# Mutations in a minibinder against a COQ10 START domain protein

The target was the coenzyme Q-binding protein COQ10 START domain-containing protein of a Verrucomicrobiales bacterium.

Target sequence: MIHFEKTSVLSVCARKLYDWHLQPGALEALTPPSEPVRVLNESFVLEEHAELTLELSLGPFKLHWIAHHQNIVPERRFDDIQRKGPFKHWHHQHLFEPLSEETTRMRDVIACSLPGGAVADRLLGWAVRKKLRRLFDYRHKQLYDRFGHAKPAFVTNG

Starting minibinder, 65 residues: QGLQFFLLKEKIPEFEKLAKELLPENGWELVEFKYNEKTKILKLKFIDDKGELISYTIFVKDKNQ

Predicted structure:
């Protein structure tokens, strides 16, 4: 099993940050232009067991990814599990922890495995982690550019 | 398959050594490990313990990329 996590602290409340992730175009905005993604659903509402169908571009080839959503706690969490895609297993947790009324700790937590299982994970896990770091560094930078870094705590931290 | 992997050219010998040690240690068979200098593609194929063929295409980069 390959594990990856990225954490950021953003100057935005958890409700607004969570709701922004649900807007049409959010995923495309968070994805590097060099690895474009297209949402194929005509409409999508985040709810338990809802499926999002994505088209990924990999050089000259198109790949369909189907994400199954579960463990939804409004304004706090939603998970996606790969129903169809390039991994043998994929589980992505989106976590939104309010630190204050205006500040949120956001975590992207991924557990995945490759076709070929534990052996492939040991051979290629370094490459998968490198790709995930690139994708999520971009994603978190886009969120920082949109919402700002957390403001210094003046009174509450002492 | 759907994922693109990149490997520094200087790391190919180390990666090949790892594949040749790890696959038999787990009862798996390395079928192909072949680098094409013209295309800059490394092909990796192996058979798992259930007899399934697993294939990967790895793009090879020079050191300063």

The site comprised the target's helical stretch from Ala118 to Val128, the loop residues Leu114, Pro115 and Gly116 before it, and the nearby Leu58, Gly59, Pro86 and Phe87. All structures and binding outcomes were computed, not measured. Each candidate was compared with its parent, the best design up to that point. The first parent was the starting design, which could not be placed reliably on the target.

## Candidate 1: L18M and Y56R

All told, the L18M/Y56R variant was predicted to bind the target more weakly. The mutations put a flexible methionine in the binder's first helix and a positive charge in its fourth strand. Neither design had a dependable pose, so contacts could not explain the decline.

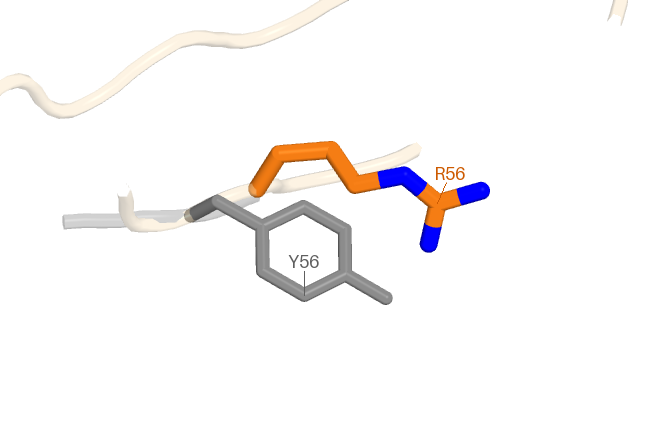
Y56R, with the parent laid onto the new pose and no target residue near enough to draw; close-ups show old side chains in gray, new ones in orange and target residues in blue. These views use one predicted model apiece and draw its polar contacts as dashes; the text goes by what most predictions agree on, which may be fewer bonds.

## Candidate 2: F6L

The F6L variant's predicted binding paralleled the parent's. Trading an aromatic ring for a smaller aliphatic group in the first strand left the binder's placement uncertain, and the mutation was not kept.

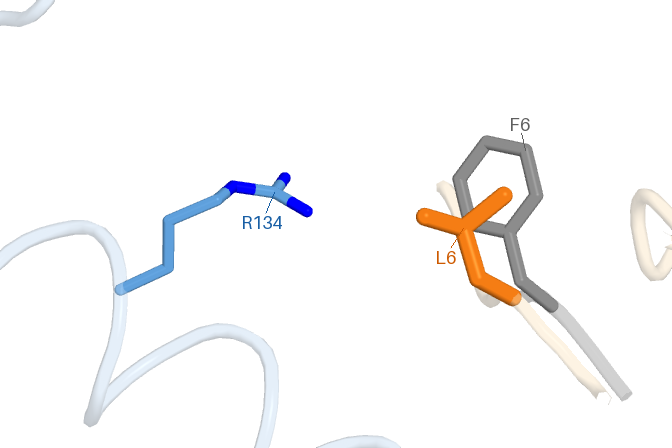
F6L with target Arg134.

## Candidate 3: L23I and Y56L

Introducing L23I and Y56L brought a decline in predicted binding. The first helix gained a β-branched residue, and the fourth strand lost a ring and its hydroxyl. With the pose still unresolved, neither could be tied to a contact.

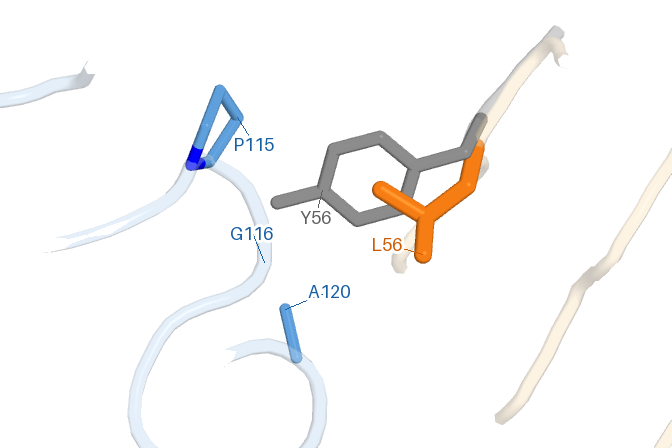
Y56L with target Pro115, Gly116 and Ala120, the parent laid onto the new pose.

## Candidate 4: L18R

Under L18R, predicted affinity for the target went up, and a credible pose emerged. From the first helix, the new Arg18 lay against target Leu123 and hydrogen-bonded to the backbone of target Arg122. The two arginines carried like charges, so charge pairing was an unlikely cause. Possibly this position at the edge of a hydrophobic patch suited a polar residue better than leucine. The variant became the parent.

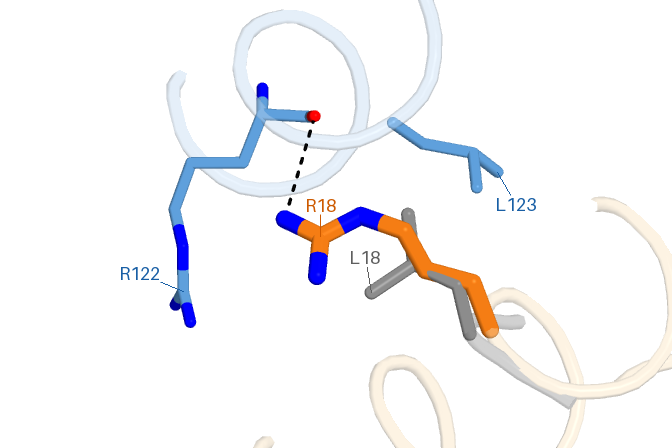
L18R with target Arg122 and Leu123.

## Candidate 5: F5Y and L22M

Against the target, the F5Y/L22M variant was predicted to perform worse than the parent. Binder Phe5, in the first strand, had rested on target Leu124, Ala127 and Val128, while binder Leu22, in the first helix, had met target Val119, Arg122 and Leu123. Two largely nonpolar contacts were altered at once, and the pose became uncertain.

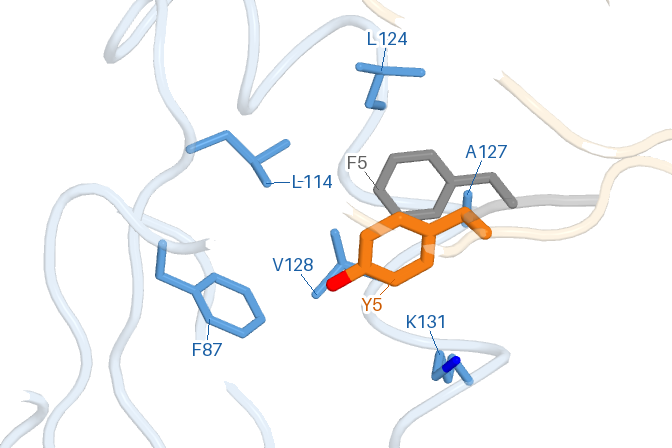
F5Y with target Phe87, Leu114, Leu124, Ala127, Val128 and Lys131.

## Candidate 6: F15V and Y56K

The F15V/Y56K variant was predicted to bind far more weakly. In the parent, Phe15 of the first helix covered target Leu123 and Leu124, and binder Tyr56 touched Leu124 while hydrogen-bonding to the backbone of target Pro115. No reliable pose remained. Shrinking one ring and replacing the other with a charge probably suited this greasy surface poorly, though the two effects could not be separated.

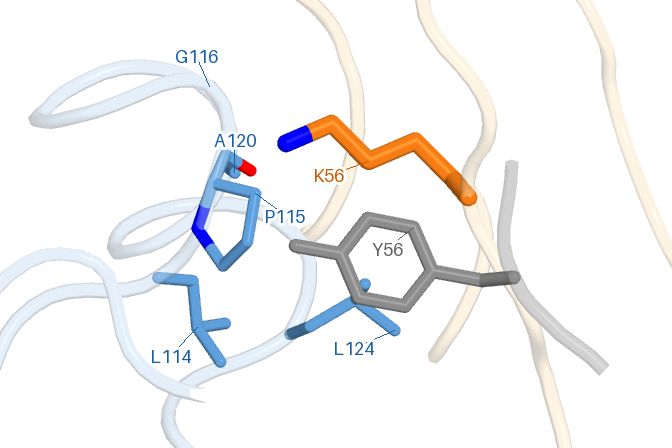
Y56K with target Leu114, Pro115, Gly116, Ala120 and Leu124, the variant laid onto the parent's pose.

## Candidate 7: F5Y

With F5Y alone, modelled binding fell short of the parent's. One added hydroxyl was enough to unsettle the pose, even without L22M. Since binder Phe5 faced target Leu124, Ala127 and Val128, the hydroxyl may have been crowded, or buried without a hydrogen-bonding partner.

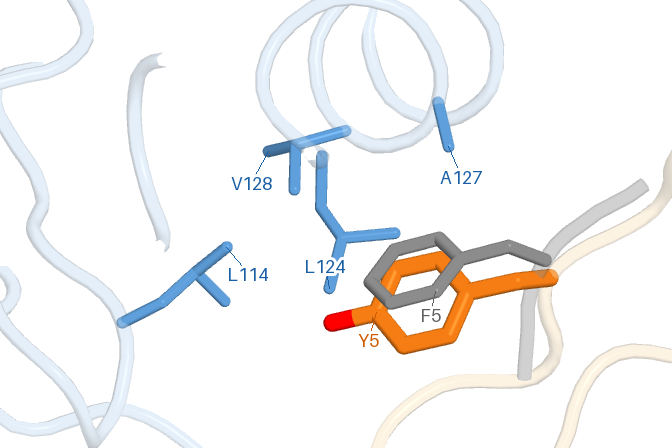
F5Y with target Leu114, Leu124, Ala127 and Val128.

## Candidate 8: L22I and Y56I

Introducing L22I and Y56I produced a steep decline in predicted binding, and the binder could no longer be placed with confidence. Isoleucine at binder position 22 altered the shape presented to target Val119, Arg122 and Leu123. At position 56, it had no hydroxyl to offer the target's Pro115 backbone. Both replacements were hydrophobic, which suggested that hydrophobicity alone was insufficient at one or both positions.

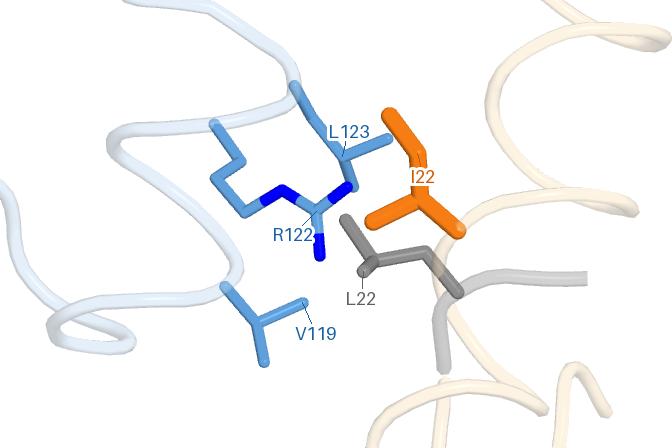
L22I with target Val119, Arg122 and Leu123.

## Candidate 9: F59Y

Under F59Y, predicted affinity held steady. Neither ring made lasting contact with the target from this fourth-strand position, which probably explained why the hydroxyl was tolerated. Binder Phe5 lost its contact with target Leu124 at no evident cost. The parent was retained.

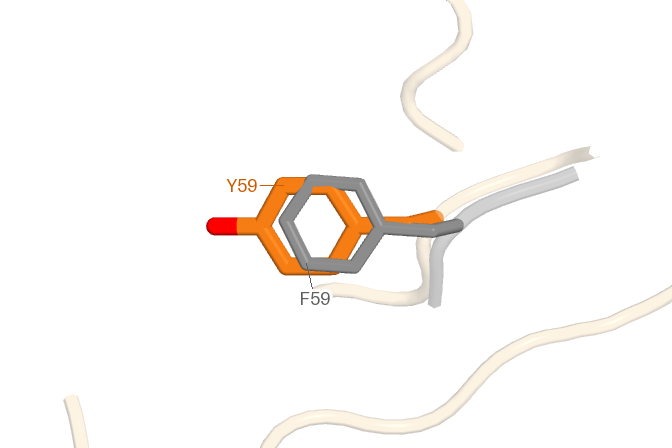
F59Y, with no target residue near enough to draw.

## Candidate 10: P24A and K61I

The P24A/K61I variant was predicted to perform far better than the parent. Neither position held a steady target contact, before or after, but the interface changed elsewhere. Binder Leu23 now reached target Val119, binder Trp28 met target Ala118, and binder Glu25 formed a salt bridge with target Arg122. Binder Leu7 left target Trp126, and binder Arg18 lost its hydrogen bond.

The benefit was presumably indirect. Alanine restores the backbone NH that proline lacks and may have regularized the first helix, while isoleucine favors strands and may have steadied the fourth. Neither was tested alone, and both were carried forward in the new parent.

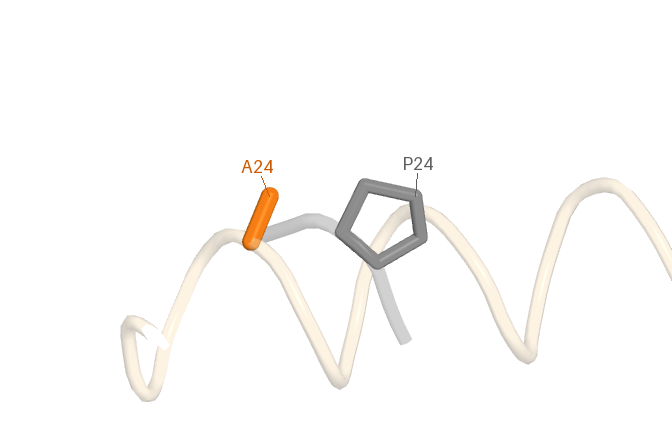
P24A, with no target residue near enough to draw.

## Candidate 11: L3M

All told, the L3M variant was predicted to bind no differently. Leu3, in the binder's N-terminal loop, had touched target Pro86 and Phe87. Methionine kept Phe87 and exchanged Pro86 for target Lys131, apparently an even trade. It was not adopted.

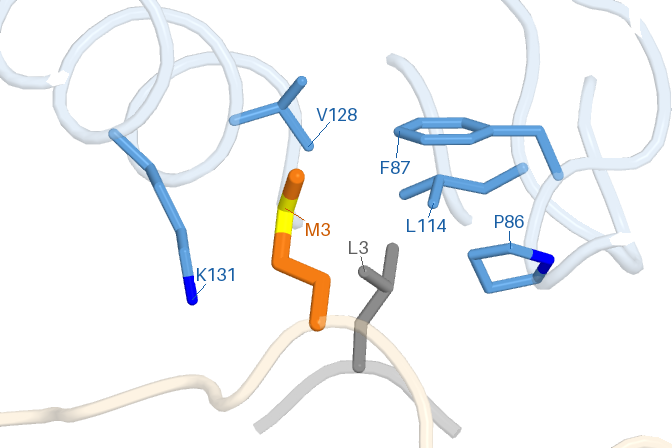
L3M with target Pro86, Phe87, Leu114, Val128 and Lys131.

## Candidate 12: F15M and R18S

The F15M/R18S variant's computed binding matched the parent's. Binder Met15 held target Leu123 but lost Leu124. Binder Ser18 only grazed Leu123, yet it removed the positive charge beside target Arg122. Reduced repulsion may have offset reduced packing, or both changes may have been minor. The parent stayed.

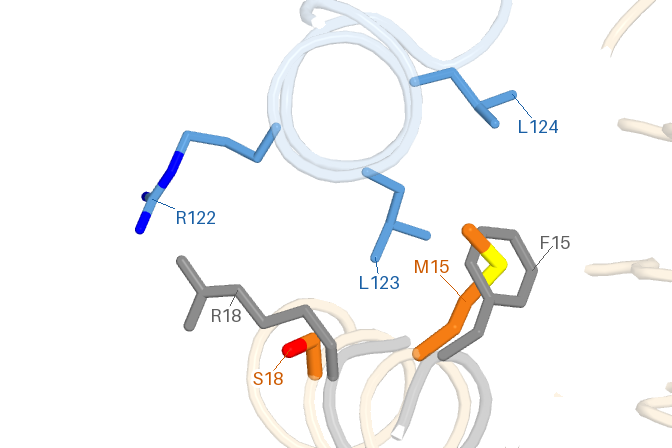
F15M and R18S with target Arg122, Leu123 and Leu124.

## Candidate 13: Q1I and I54N

Introducing Q1I and I54N led to a large drop in predicted binding. Binder Gln1 had made no lasting contact, whereas Ile1 reached target Trp65, Phe87, Trp90, Leu132 and Leu135. In the fourth strand, Ile54 had covered target Pro115 and Gly116; Asn54 kept only Gly116, hydrogen-bonding to its backbone. Binder Arg18 also left target Leu123, and binder Lys50 came near the like-charged target Lys88. The new contacts apparently did not compensate, although neither mutation could be singled out.

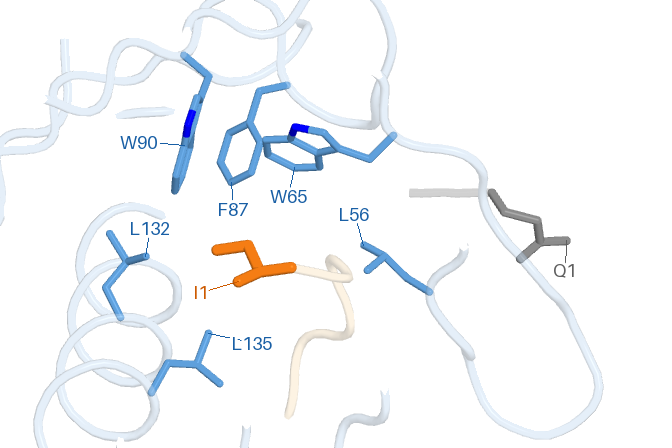
Q1I with target Leu56, Trp65, Phe87, Trp90, Leu132 and Leu135, the parent laid onto the new pose.

## Candidate 14: L3F and I54N

Under L3F and I54N, predicted affinity went down. Binder Phe3 abandoned target Pro86 and Phe87 for Ala127, Val128 and Lys131. Binder Asn54 again hydrogen-bonded to the target's Gly116 backbone, but the packing of Ile54 was gone. Two declines sharing I54N suggested that this loop preferred nonpolar cover, though the mutation was never isolated.

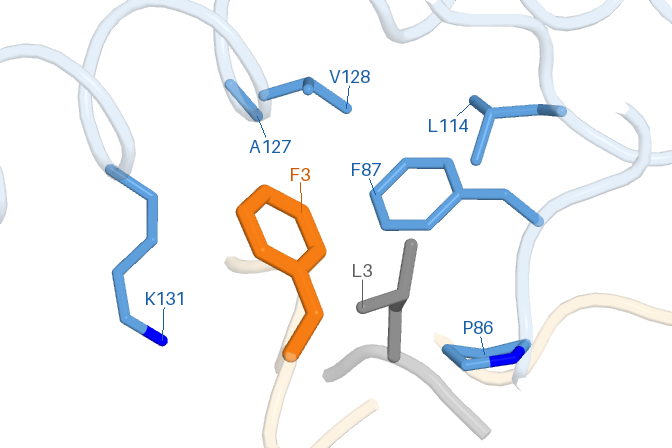
L3F with target Pro86, Phe87, Leu114, Ala127, Val128 and Lys131.

## Candidate 15: L3R and F5M

Against the target, the L3R/F5M variant was predicted to fare far worse. Binder Arg3 retained target Pro86 and Phe87, but brought a charge to that nonpolar pair. Binder Phe5 had spanned target Leu114, Leu124, Ala127 and Val128, whereas Met5 reached only the two leucines. Losing the broad ring was a plausible cause, and the charge may have contributed.

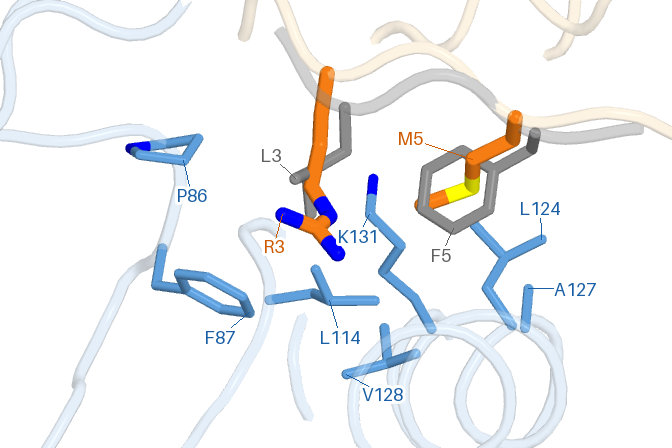
L3R and F5M with target Pro86, Phe87, Leu114, Leu124, Ala127, Val128 and Lys131.

## Candidate 16: F5N and Y56H

The F5N/Y56H variant was predicted to bind much more weakly. Binder Asn5 lost all of the phenylalanine's contacts and merely brushed target Lys131. Binder His56 kept the hydrogen bond to target Pro115 and the contact with Leu124, adding packing against Leu114 and Pro115 but losing Ala120. The pose shifted: binder Leu7 and Phe15 met target Trp126, while binder Leu3, Arg18 and Leu22 each lost a contact. Preserving the hydrogen bond was evidently not enough in this pairing.

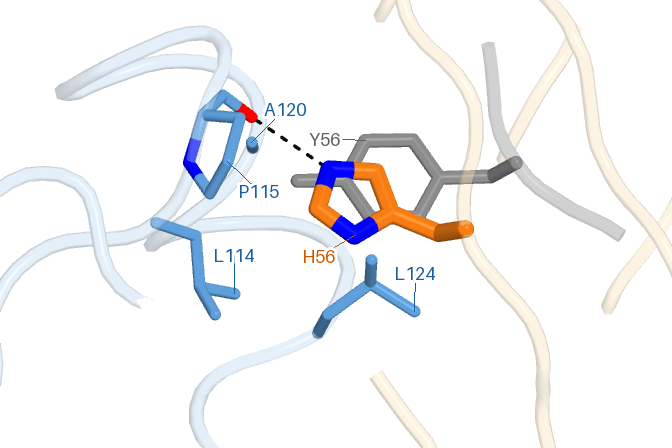
Y56H with target Leu114, Pro115, Ala120 and Leu124.

## Candidate 17: F15L

The F15L variant's predicted binding trailed the parent's. Binder Leu15 kept target Leu123 but lost Leu124. Met15 had done the same without a net penalty, albeit alongside R18S, so that loss was an incomplete explanation. Here binder Leu22 and Phe46 also left target Val119, and binder Trp28 left target Ala118, while binder Leu7 gained target Trp126. The branched leucine may have changed how the first helix was seated.

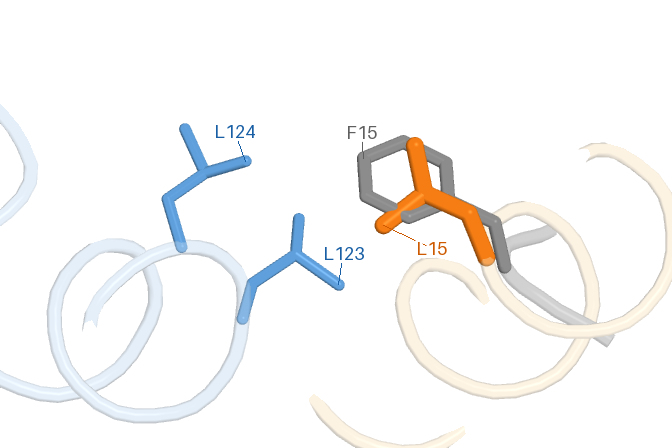
F15L with target Leu123 and Leu124.

## Candidate 18: R18Q

Introducing R18Q caused no real shift in predicted binding. Glutamine removed the like charge near target Arg122 but scarcely reached Leu123, and binder Asn26 lost target Val119. Together with the serine result, this suggested that arginine itself was dispensable in this parent. The mutation was not kept.

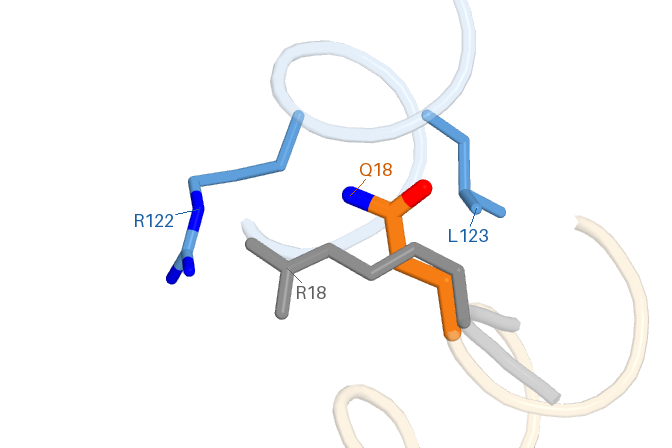
R18Q with target Arg122 and Leu123.

## Candidate 19: Y56V

Under Y56V, predicted affinity fell sharply, and no dependable pose was found. Binder Tyr56 had hydrogen-bonded to the target's Pro115 backbone while resting against Ala120 and Leu124. Valine is short and has no side-chain donor, so it probably could fill neither role. This single mutation showed the tyrosine's importance in the model most directly.

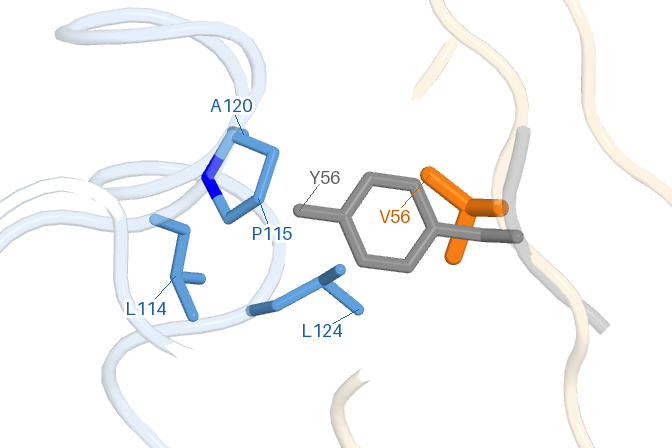
Y56V with target Leu114, Pro115, Ala120 and Leu124.

## What the predictions favored

The best design was candidate 10, carrying L18R, P24A and K61I. It had a confidently modelled interface and far better predicted binding than the starting design.

Final sequence: QGLQFFLLKEKIPEFEKRAKELLAENGWELVEFKYNEKTKILKLKFIDDKGELISYTIFVIDKNQ

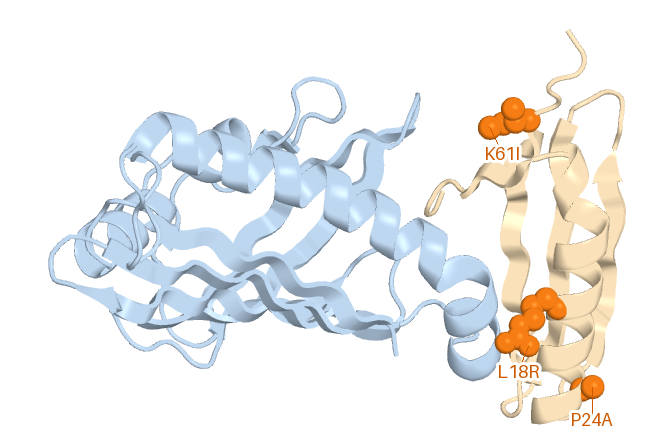
The final complex, with the target in pale blue, the binder in pale orange and side chains that differ from the start as orange spheres.

The predictions favored broad nonpolar cover of the target's helix and preceding loop. The clearest preferences were for binder Phe5, an unsubstituted ring across target Leu114, Leu124, Ala127 and Val128, and binder Tyr56, which combined packing with a hydrogen bond to the Pro115 backbone. Every candidate altering either ranked lower. Binder Phe15 covered target Leu123 and Leu124, and gave way to methionine without loss only in a double mutant.

Binder Leu22, Leu23, Trp28 and Phe46 gathered around target Val119, with binder Ile54 over Pro115 and Gly116 and binder Glu25 pairing with target Arg122. These roles rested on modelled contacts or paired mutations. At the margins, binder position 3 accepted leucine or methionine, and position 18 accepted several polar residues. Away from the interface, the predictions favored alanine at 24 together with isoleucine at 61, residues suited to helix and strand.

They argued against a hydroxyl at binder position 5, leucine at 15 and a small aliphatic residue at 56, and, less directly, against polar or charged replacements for the side chains covering the target's hydrophobic patch.